Side-chain replacements in a minibinder against a DUF2171 domain-containing protein

The target is a DUF2171 domain-containing protein from Nitrososphaerota.

Target sequence: MTDSVENWESIIHKTVRAKDGHLIGSVDAVDDTAVLISTEGARTHYRIPKHIVESFDGHEVILNAPSVKLERFKGGSAEGFSEIR

Starting binder sequence: SKKWKDLSEDEQFNILVSFNKRAYKAAEEALKELIKKKEYKKFSEKDAEKMRKEMIKNFFKEKGIPEDPELVKLLSSLADIPFDLMMAELKRRQ

Modelled complex:
Amino acid sequence: MTDSVENWESIIHKTVRAKDGHLIGSVDAVDDTAVLISTEGARTHYRIPKHIVESFDGHEVILNAPSVKLERFKGGSAEGFSEIR
Amino acid sequence: SKKWKDLSEDEQFNILVSFNKRAYKAAEEALKELIKKKEYKKFSEKDAEKMRKEMIKNFFKEKGIPEDPELVKLLSSLADIPFDLMMAELKRRQ
Repeated sequence: MTDSVENWESIIHKTVRAKDGHLIGSVDAVDDTAVLISTEGARTHYRIPKHIVESFDGHEVILNAPSVKLERFKGGSAEGFSEIR
Repeated sequence: SKKWKDLSEDEQFNILVSFNKRAYKAAEEALKELIKKKEYKKFSEKDAEKMRKEMIKNFFKEKGIPEDPELVKLLSSLADIPFDLMMAELKRRQ
């Protein structure tokens, strides 16, 4: 399985859209397995596995799932370690 | 009337897609109206919460689906995204 993104750190702060075109938010961080995404103000957080990322064109990250399917990835920690809190 | 848990996976998915489109549309239209009327400076998080709750209530009425606690929770969670985005844009203009 090849990476959909050549430089994962380049996606930080970039806009995230679901497969259905709906705006989700922006990238807060990337770790070894996932991308952390939040709405502005960090009220809602998602921990999205990297294999769900379909593409990055330099300004937008496109996910390979429609927005309604992302609920399973909703988390409470912007740090990517929900068990710390 | 059909209970949420008795619906097929396809029927459940279509209901969620339908609601999600409604939530994004509602947030977009609310944003446009608040900007047009220059009322965005007084629009609070509490106002947004009230709008989300009323939208969810109206969705159940229009679909004729009995309120299921799991479904209410899920719809509320789905609505958070478009309304948070709306609130962020409104706050940027303040």

All structures and binding effects described here are computed, and none is measured.

The first variant, p.Ser77Val + p.Asp84Asn, makes the modelled interface deteriorate, and no reliable pose emerges. In the starting binder's third helix, Ser77 hydrogen-bonds to target Glu71 and Lys74, while Asp84 hydrogen-bonds to target Thr39 and forms a salt bridge with Arg43. Valine lacks the hydroxyl and asparagine the charge, so either loss could be responsible. The starting binder remains the working design.

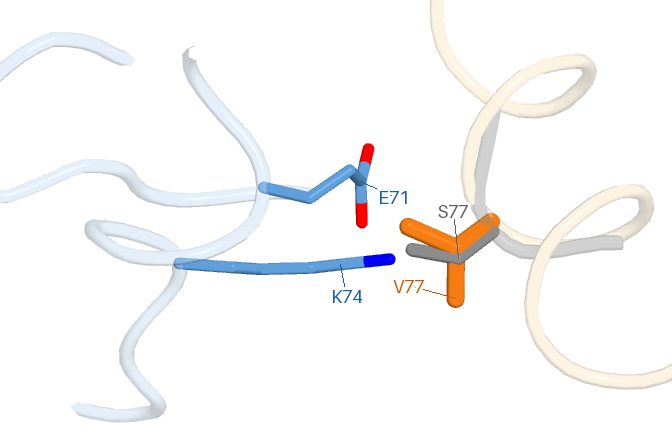
The site of p.Ser77Val by target Glu71 and Lys74, with the variant overlaid on the earlier pose (old side chain gray, new one orange, target residues blue). The close-ups each come from a single predicted structure, whose polar contacts are dashed; the text follows the consensus of the predictions, so the two can differ.

With p.Leu78Tyr + p.Asp84His, the modelled interface also deteriorates, and the binder's placement is uncertain. Binder Leu78 normally rests against target Val68 and Glu71, where tyrosine may be too bulky. Histidine, meanwhile, removes the negative charge facing target Arg43.

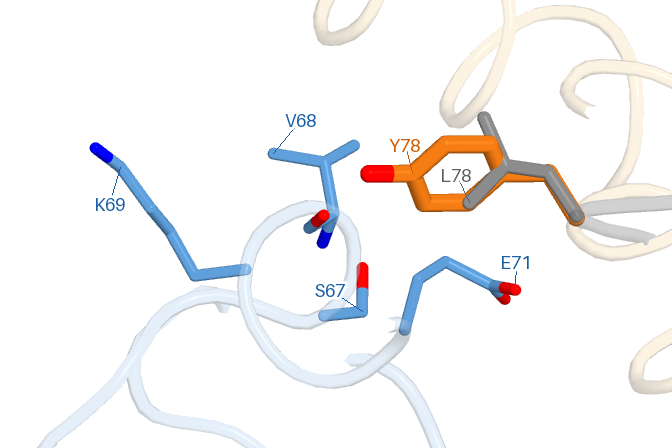
The replacement p.Leu78Tyr near target Val68 and Glu71, overlaid on the earlier pose.

The pair p.Leu74Met + p.Leu78Met yields a poorer modelled interface without a dependable pose. Both binder leucines lie against target Glu71 in the working design. Methionine is similarly hydrophobic but unbranched and more flexible, which suggests that shape matters at one or both positions.

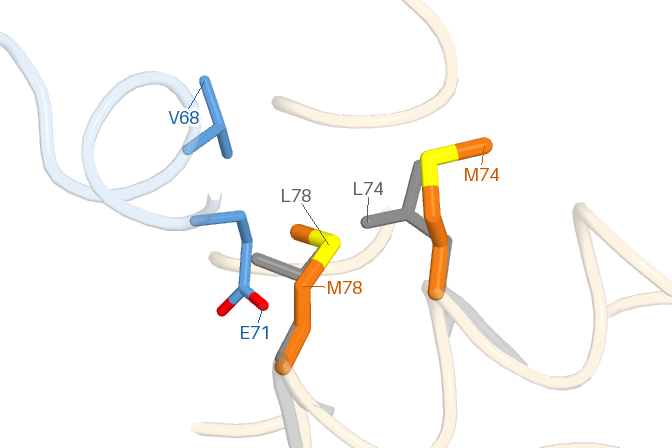
The replacements p.Leu74Met + p.Leu78Met by target Val68 and Glu71, overlaid on the earlier pose.

On its own, p.Tyr24Trp causes the modelled interface to deteriorate and leaves the pose unresolved. Tyr24, in the binder's first helix, leans on target His22 and hydrogen-bonds to the backbone of Leu23. Tryptophan is larger and has no hydroxyl, so it probably cannot reproduce this fit against the target strand.

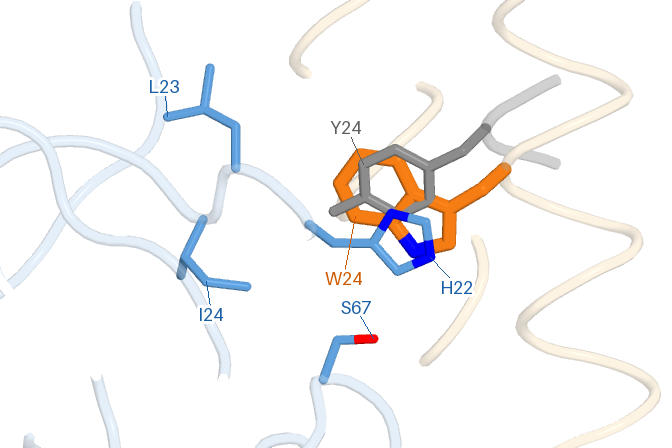
The replacement p.Tyr24Trp beside target His22, Leu23, Ile24 and Ser67.

Deterioration of the modelled interface follows p.Phe13Arg + p.Asp80Gln, again with no trustworthy placement. Phe13, in the binder's first helix, covers target Val68 and Lys69, and an arginine there could be repelled by the lysine. Glutamine also gives up the salt bridge from binder Asp80 to target Lys74.

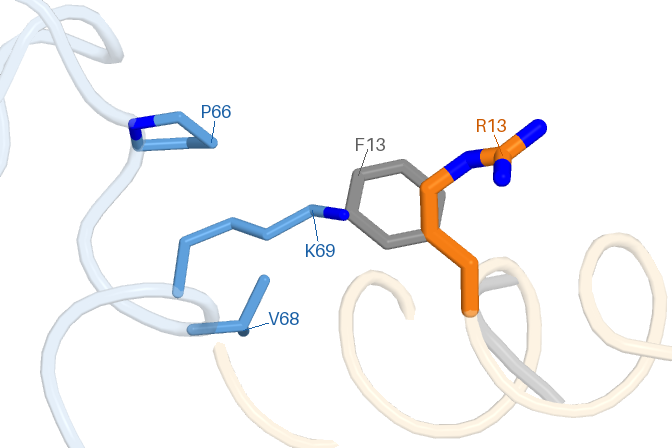
The replacement p.Phe13Arg near target Pro66, Val68 and Lys69, overlaid on the earlier pose.

For p.Arg52Trp + p.Ile81His, the modelled interface deteriorates and the pose is ill defined. Tryptophan removes a positive charge in the binder's second helix that lies close to target Arg43, which might in principle help. However, binder Ile81 nestles among target Ile24, Thr39 and Tyr46, where a polar ring may fit poorly. None of the replacements so far is retained.

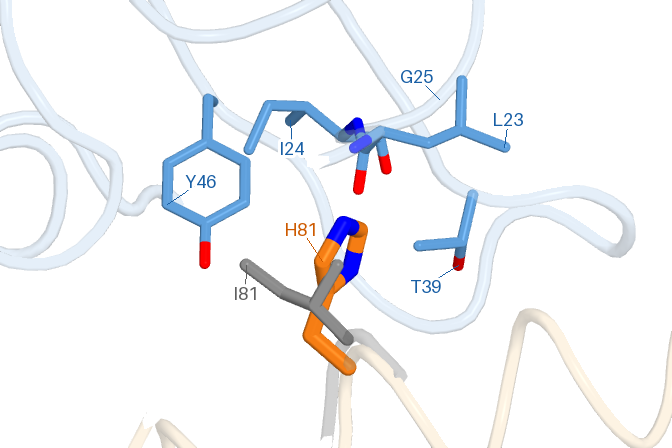
The replacement p.Ile81His among target Ile24, Thr39 and Tyr46, overlaid on the earlier pose.

With p.Phe13Glu + p.Ile81Val, the modelled interface improves greatly. Binder Glu13 exchanges hydrophobic packing for a salt bridge with target Lys69, and the smaller Val81 touches target Thr44 in place of the isoleucine's partners. Binder Leu85 gains contact with target Thr39, while binder Leu16 loses Val68. Charge pairing, a closer seating of the third helix, or both may account for the gain. This variant becomes the working design.

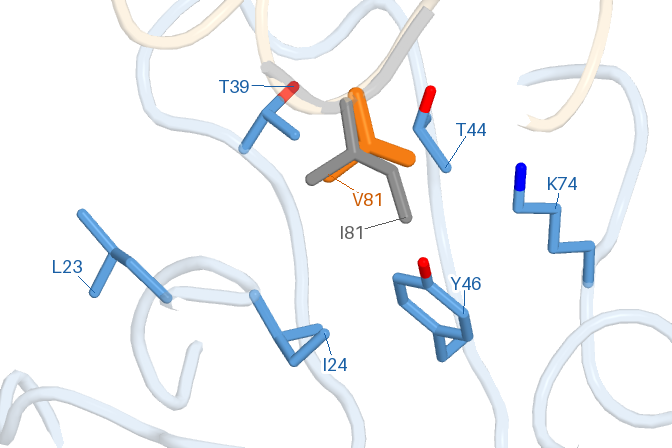
The replacement p.Ile81Val with target Ile24, Thr39, Thr44 and Tyr46.

The modelled interface improves further with p.Val81Thr + p.Ala88Arg. Threonine is about the size of valine, but it can hydrogen-bond to target Tyr46 and Lys74 while touching Ile24. Binder Arg88 keeps the alanine's contact with target Glu40 and reaches out to hydrogen-bond with Ser26 and the Thr39 backbone. These gains appear to outweigh some losses elsewhere, including a salt bridge from binder Arg92 to target Glu40. Both replacements enter the working design, with their individual contributions unresolved.

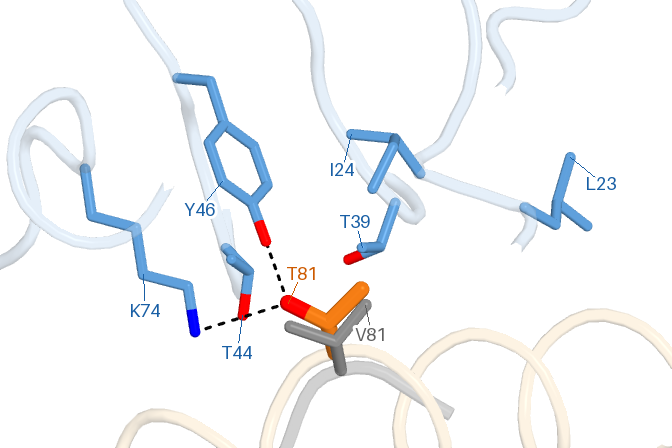
The replacement p.Val81Thr with target Ile24, Tyr46 and Lys74.

Under p.Glu13Phe + p.Lys21Glu, the modelled interface deteriorates. The binder adopts a different pose, in which Phe13 lies against target Ile52, Lys69 and Phe73 and the salt bridge at that position is gone. Binder residue 21, which only grazed target His22, now grazes Arg72. Either replacement could drive the shift, and neither is kept.

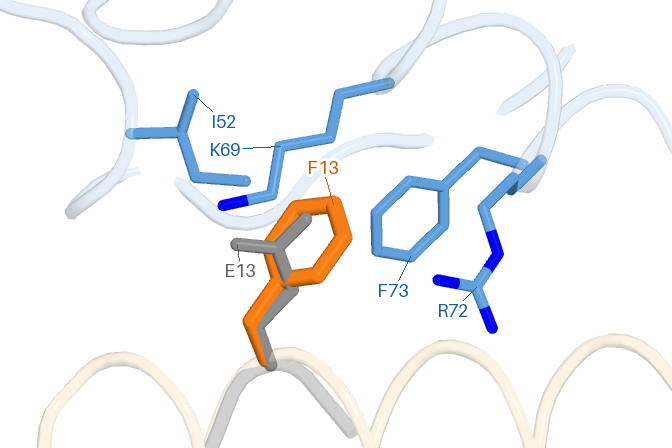
The replacement p.Glu13Phe near target Ile52, Lys69 and Phe73, with the earlier binder overlaid on the new pose.

The replacement p.Val17Ile leaves the modelled interface essentially unchanged. In the binder's first helix, valine and isoleucine alike only brush target Val68, so the extra carbon seems to add no useful packing. Val17 stays.

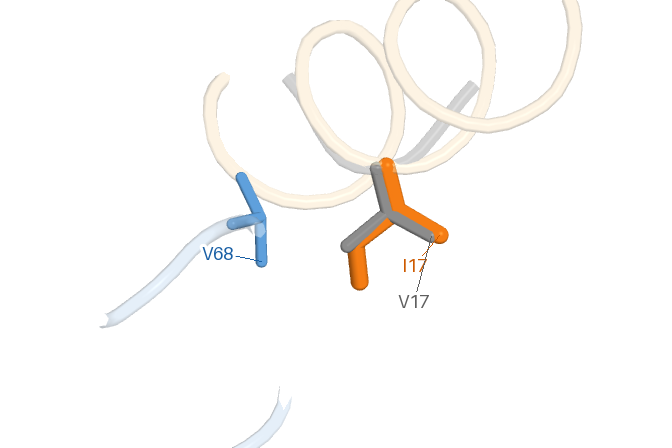
The replacement p.Val17Ile next to target Val68.

Likewise, p.Glu45Met makes little difference to the modelled interface. The salt bridge from the binder's second helix to target Arg43 gives way to methionine packing against the same residue. The interactions may be of similar value, or both may be minor, and Glu45 is retained.

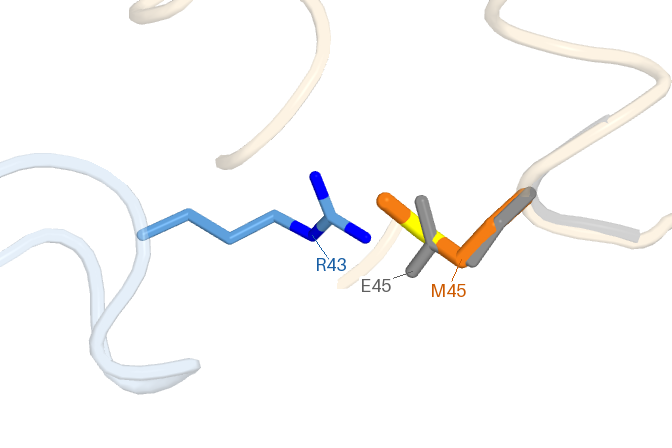
The replacement p.Glu45Met next to target Arg43.

After p.Lys73Ser + p.Leu78Tyr, the modelled interface deteriorates sharply and no credible pose is found. Binder Lys73 has no persistent target contact, whereas Leu78 sits against target Val68 and Glu71. Crowding by the tyrosine is the likelier cause and fits the earlier Tyr78 variant, although that replacement is never tested alone.

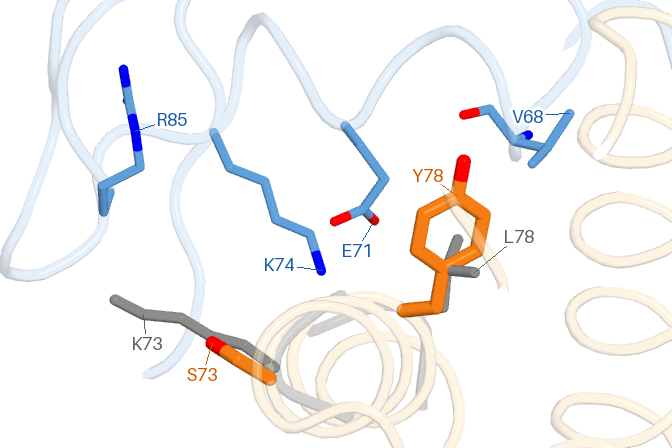
The replacements p.Lys73Ser + p.Leu78Tyr near target Val68, Glu71 and Lys74, overlaid on the earlier pose.

With p.Glu13Tyr alone, the modelled interface improves. The salt bridge with target Lys69 is lost, but the ring spreads across target Val68, Lys69 and Ile84. Binder Leu74 also gains contact with target Phe81, and binder Asp80 pairs with target Arg43, while binder Asp84 loses its hydrogen bond to target Thr39. Broader packing plausibly explains the gain, though the Phe13 variant with Glu21 shows that a ring here is no guarantee. Tyr13 joins the working design.

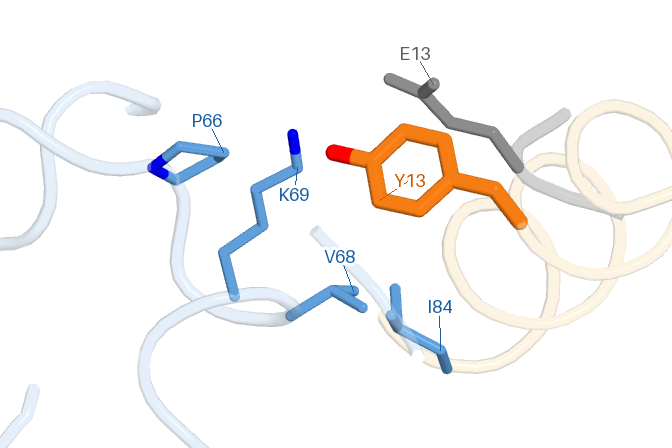
The replacement p.Glu13Tyr with target Pro66, Val68, Lys69 and Ile84.

The modelled interface holds steady with p.Leu74Trp + p.Arg88Thr. Binder Leu74 contacts target Gly80 and Phe81, and tryptophan extends over Glu71, Phe81 and Ile84. Binder Thr88 hydrogen-bonds to the target's Thr39 backbone but lacks the arginine's contacts with Ser26 and Glu40. A gain at one site may offset a loss at the other, and the pair is not adopted.

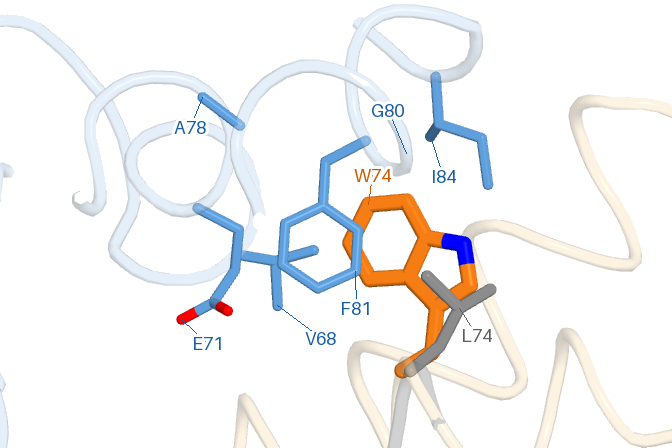
The replacement p.Leu74Trp near target Glu71, Gly80, Phe81 and Ile84.

No appreciable change in the modelled interface accompanies p.Lys73Ile. Either side chain makes only glancing contact with target Ala78. The salt bridge from binder Asp80 to target Arg43 disappears, as it does in the preceding variant, which suggests that it contributes little. Lys73 is kept.

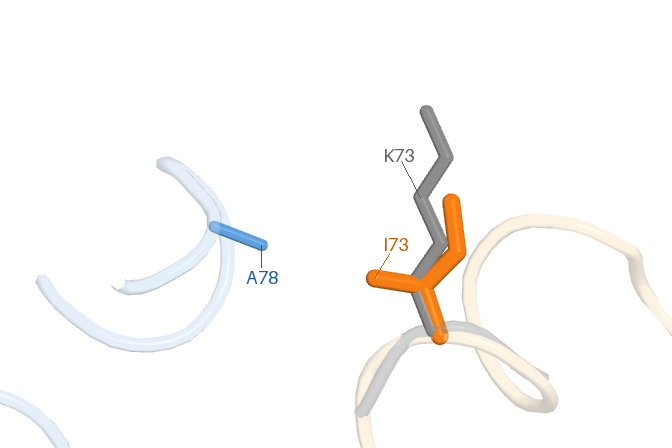
The replacement p.Lys73Ile next to target Ala78.

The combination p.Leu74Gln + p.Leu85Phe brings a large deterioration of the modelled interface. Polar Gln74 in the binder abandons the leucine's packing against target Gly80 and Phe81. Binder Phe85 keeps target Leu23, Ile24 and Thr39 and adds Gly25, but nearby Arg88 loses its hydrogen bond to target Ser26. Lost hydrophobic contact and displacement by the bulkier ring are both plausible causes.

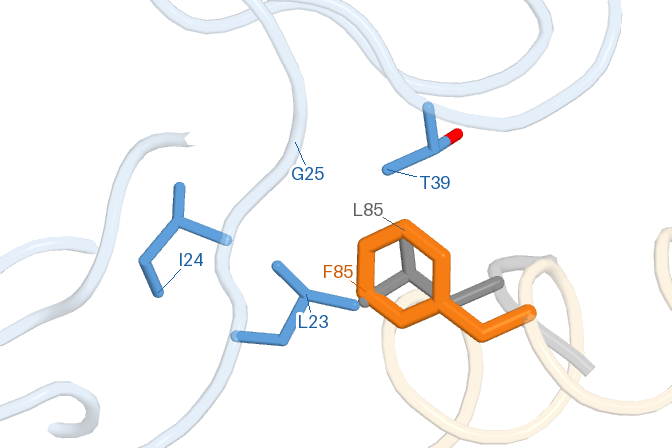
The replacement p.Leu85Phe against target Leu23, Ile24, Gly25 and Thr39.

With p.Leu85Tyr + p.Arg88Gln, the modelled interface again deteriorates markedly. Binder Tyr85 touches target Leu23 and Thr39 but loses Ile24. Binder Gln88 contacts target Thr39 and Glu40, hydrogen-bonding to the latter's backbone, but no longer bonds to Ser26. Since Thr88 is tolerated alongside Trp74, suspicion falls mainly on the ring at position 85, which may be too large for this strand surface.

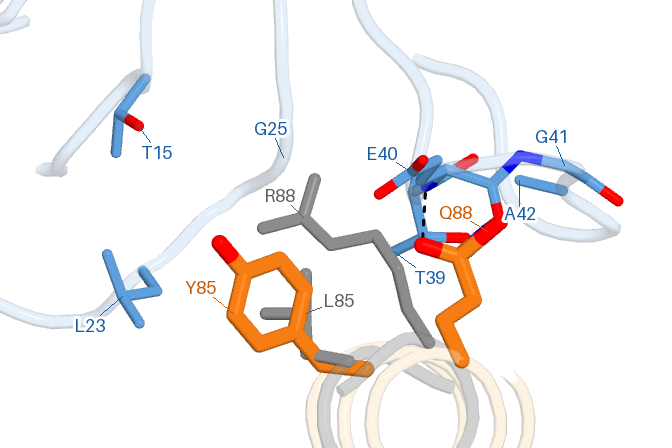
The replacements p.Leu85Tyr + p.Arg88Gln near target Leu23, Gly25, Thr39 and Glu40.

By itself, p.Thr81Phe makes the modelled interface deteriorate severely, with no convincing pose. Phenylalanine cannot supply the threonine's hydrogen bonds to target Tyr46 and Lys74, and it needs much more room beside Ile24. Together with the isoleucine, histidine and valine variants, this points to a confined site.

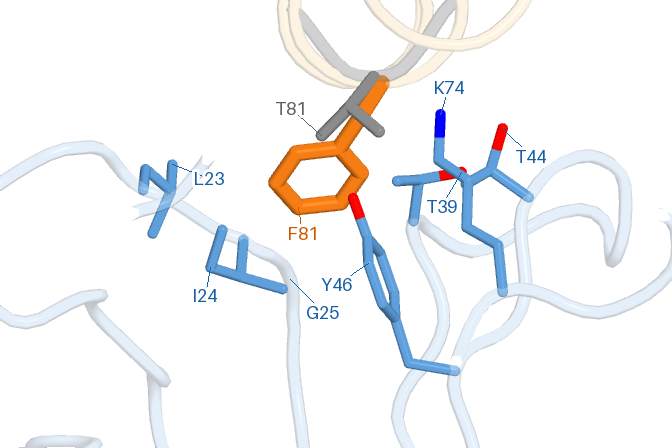
The replacement p.Thr81Phe among target Ile24, Thr39, Tyr46 and Lys74, overlaid on the earlier pose.

A steep deterioration of the modelled interface also results from p.Asp80Leu + p.Thr81Asn, and the binder cannot be placed reliably. Leucine removes the salt bridge to target Arg43, although other variants lose that bridge at little cost. Asparagine is polar but lacks threonine's compact branched shape, so it may fail both to pack against target Ile24 and to align with Tyr46 and Lys74. The working design stays as it is.

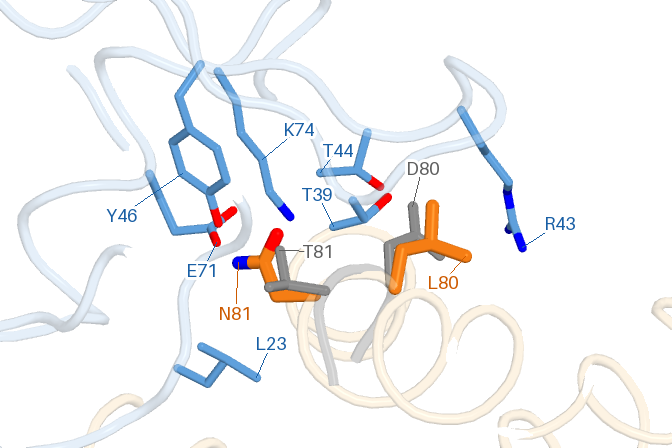
The replacements p.Asp80Leu + p.Thr81Asn near target Arg43, Tyr46 and Lys74, overlaid on the earlier pose.

The best design overall carries p.Phe13Tyr + p.Ile81Thr + p.Ala88Arg relative to the starting binder. Its modelled interface is greatly improved, and its pose is predicted with confidence.

Final binder sequence: SKKWKDLSEDEQYNILVSFNKRAYKAAEEALKELIKKKEYKKFSEKDAEKMRKEMIKNFFKEKGIPEDPELVKLLSSLADTPFDLMMRELKRRQ

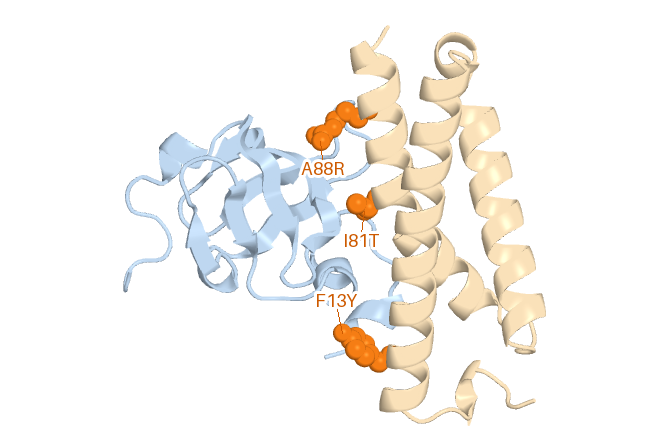
The final complex, with the target in pale blue, the binder in pale orange and the side chains that differ from the start as orange spheres.

Against this target, the predictions favor an interface carried by the binder's first and third helices. In the first, they favor tyrosine at position 13, over target Val68, Lys69 and Ile84, and tyrosine at 24, beside target His22 and the Leu23 backbone. Between them, the unvaried Asn20 hydrogen-bonds to target His22 and Ser67.

In the third helix, the predictions favor a small branched residue at 81, with threonine offering hydrogen bonds to target Tyr46 and Lys74. They also favor leucines at 78 and 85, against target Val68 and the Leu23 strand respectively, and leucine or possibly tryptophan at 74, against target Phe81. The preferred polar partners are Ser77 for target Glu71, Asp84 for target Arg43 and Arg88 for target Ser26 and Glu40, though all three are tested only in paired replacements. Binder positions 17, 45 and 73 appear tolerant.

The clearest replacements to avoid are tryptophan at 24 and phenylalanine at 81, each disfavored in isolation. On the weaker evidence of paired replacements, the predictions also disfavor aromatic rings at 78 and 85, histidine or asparagine at 81, glutamine at 74 and arginine at 13.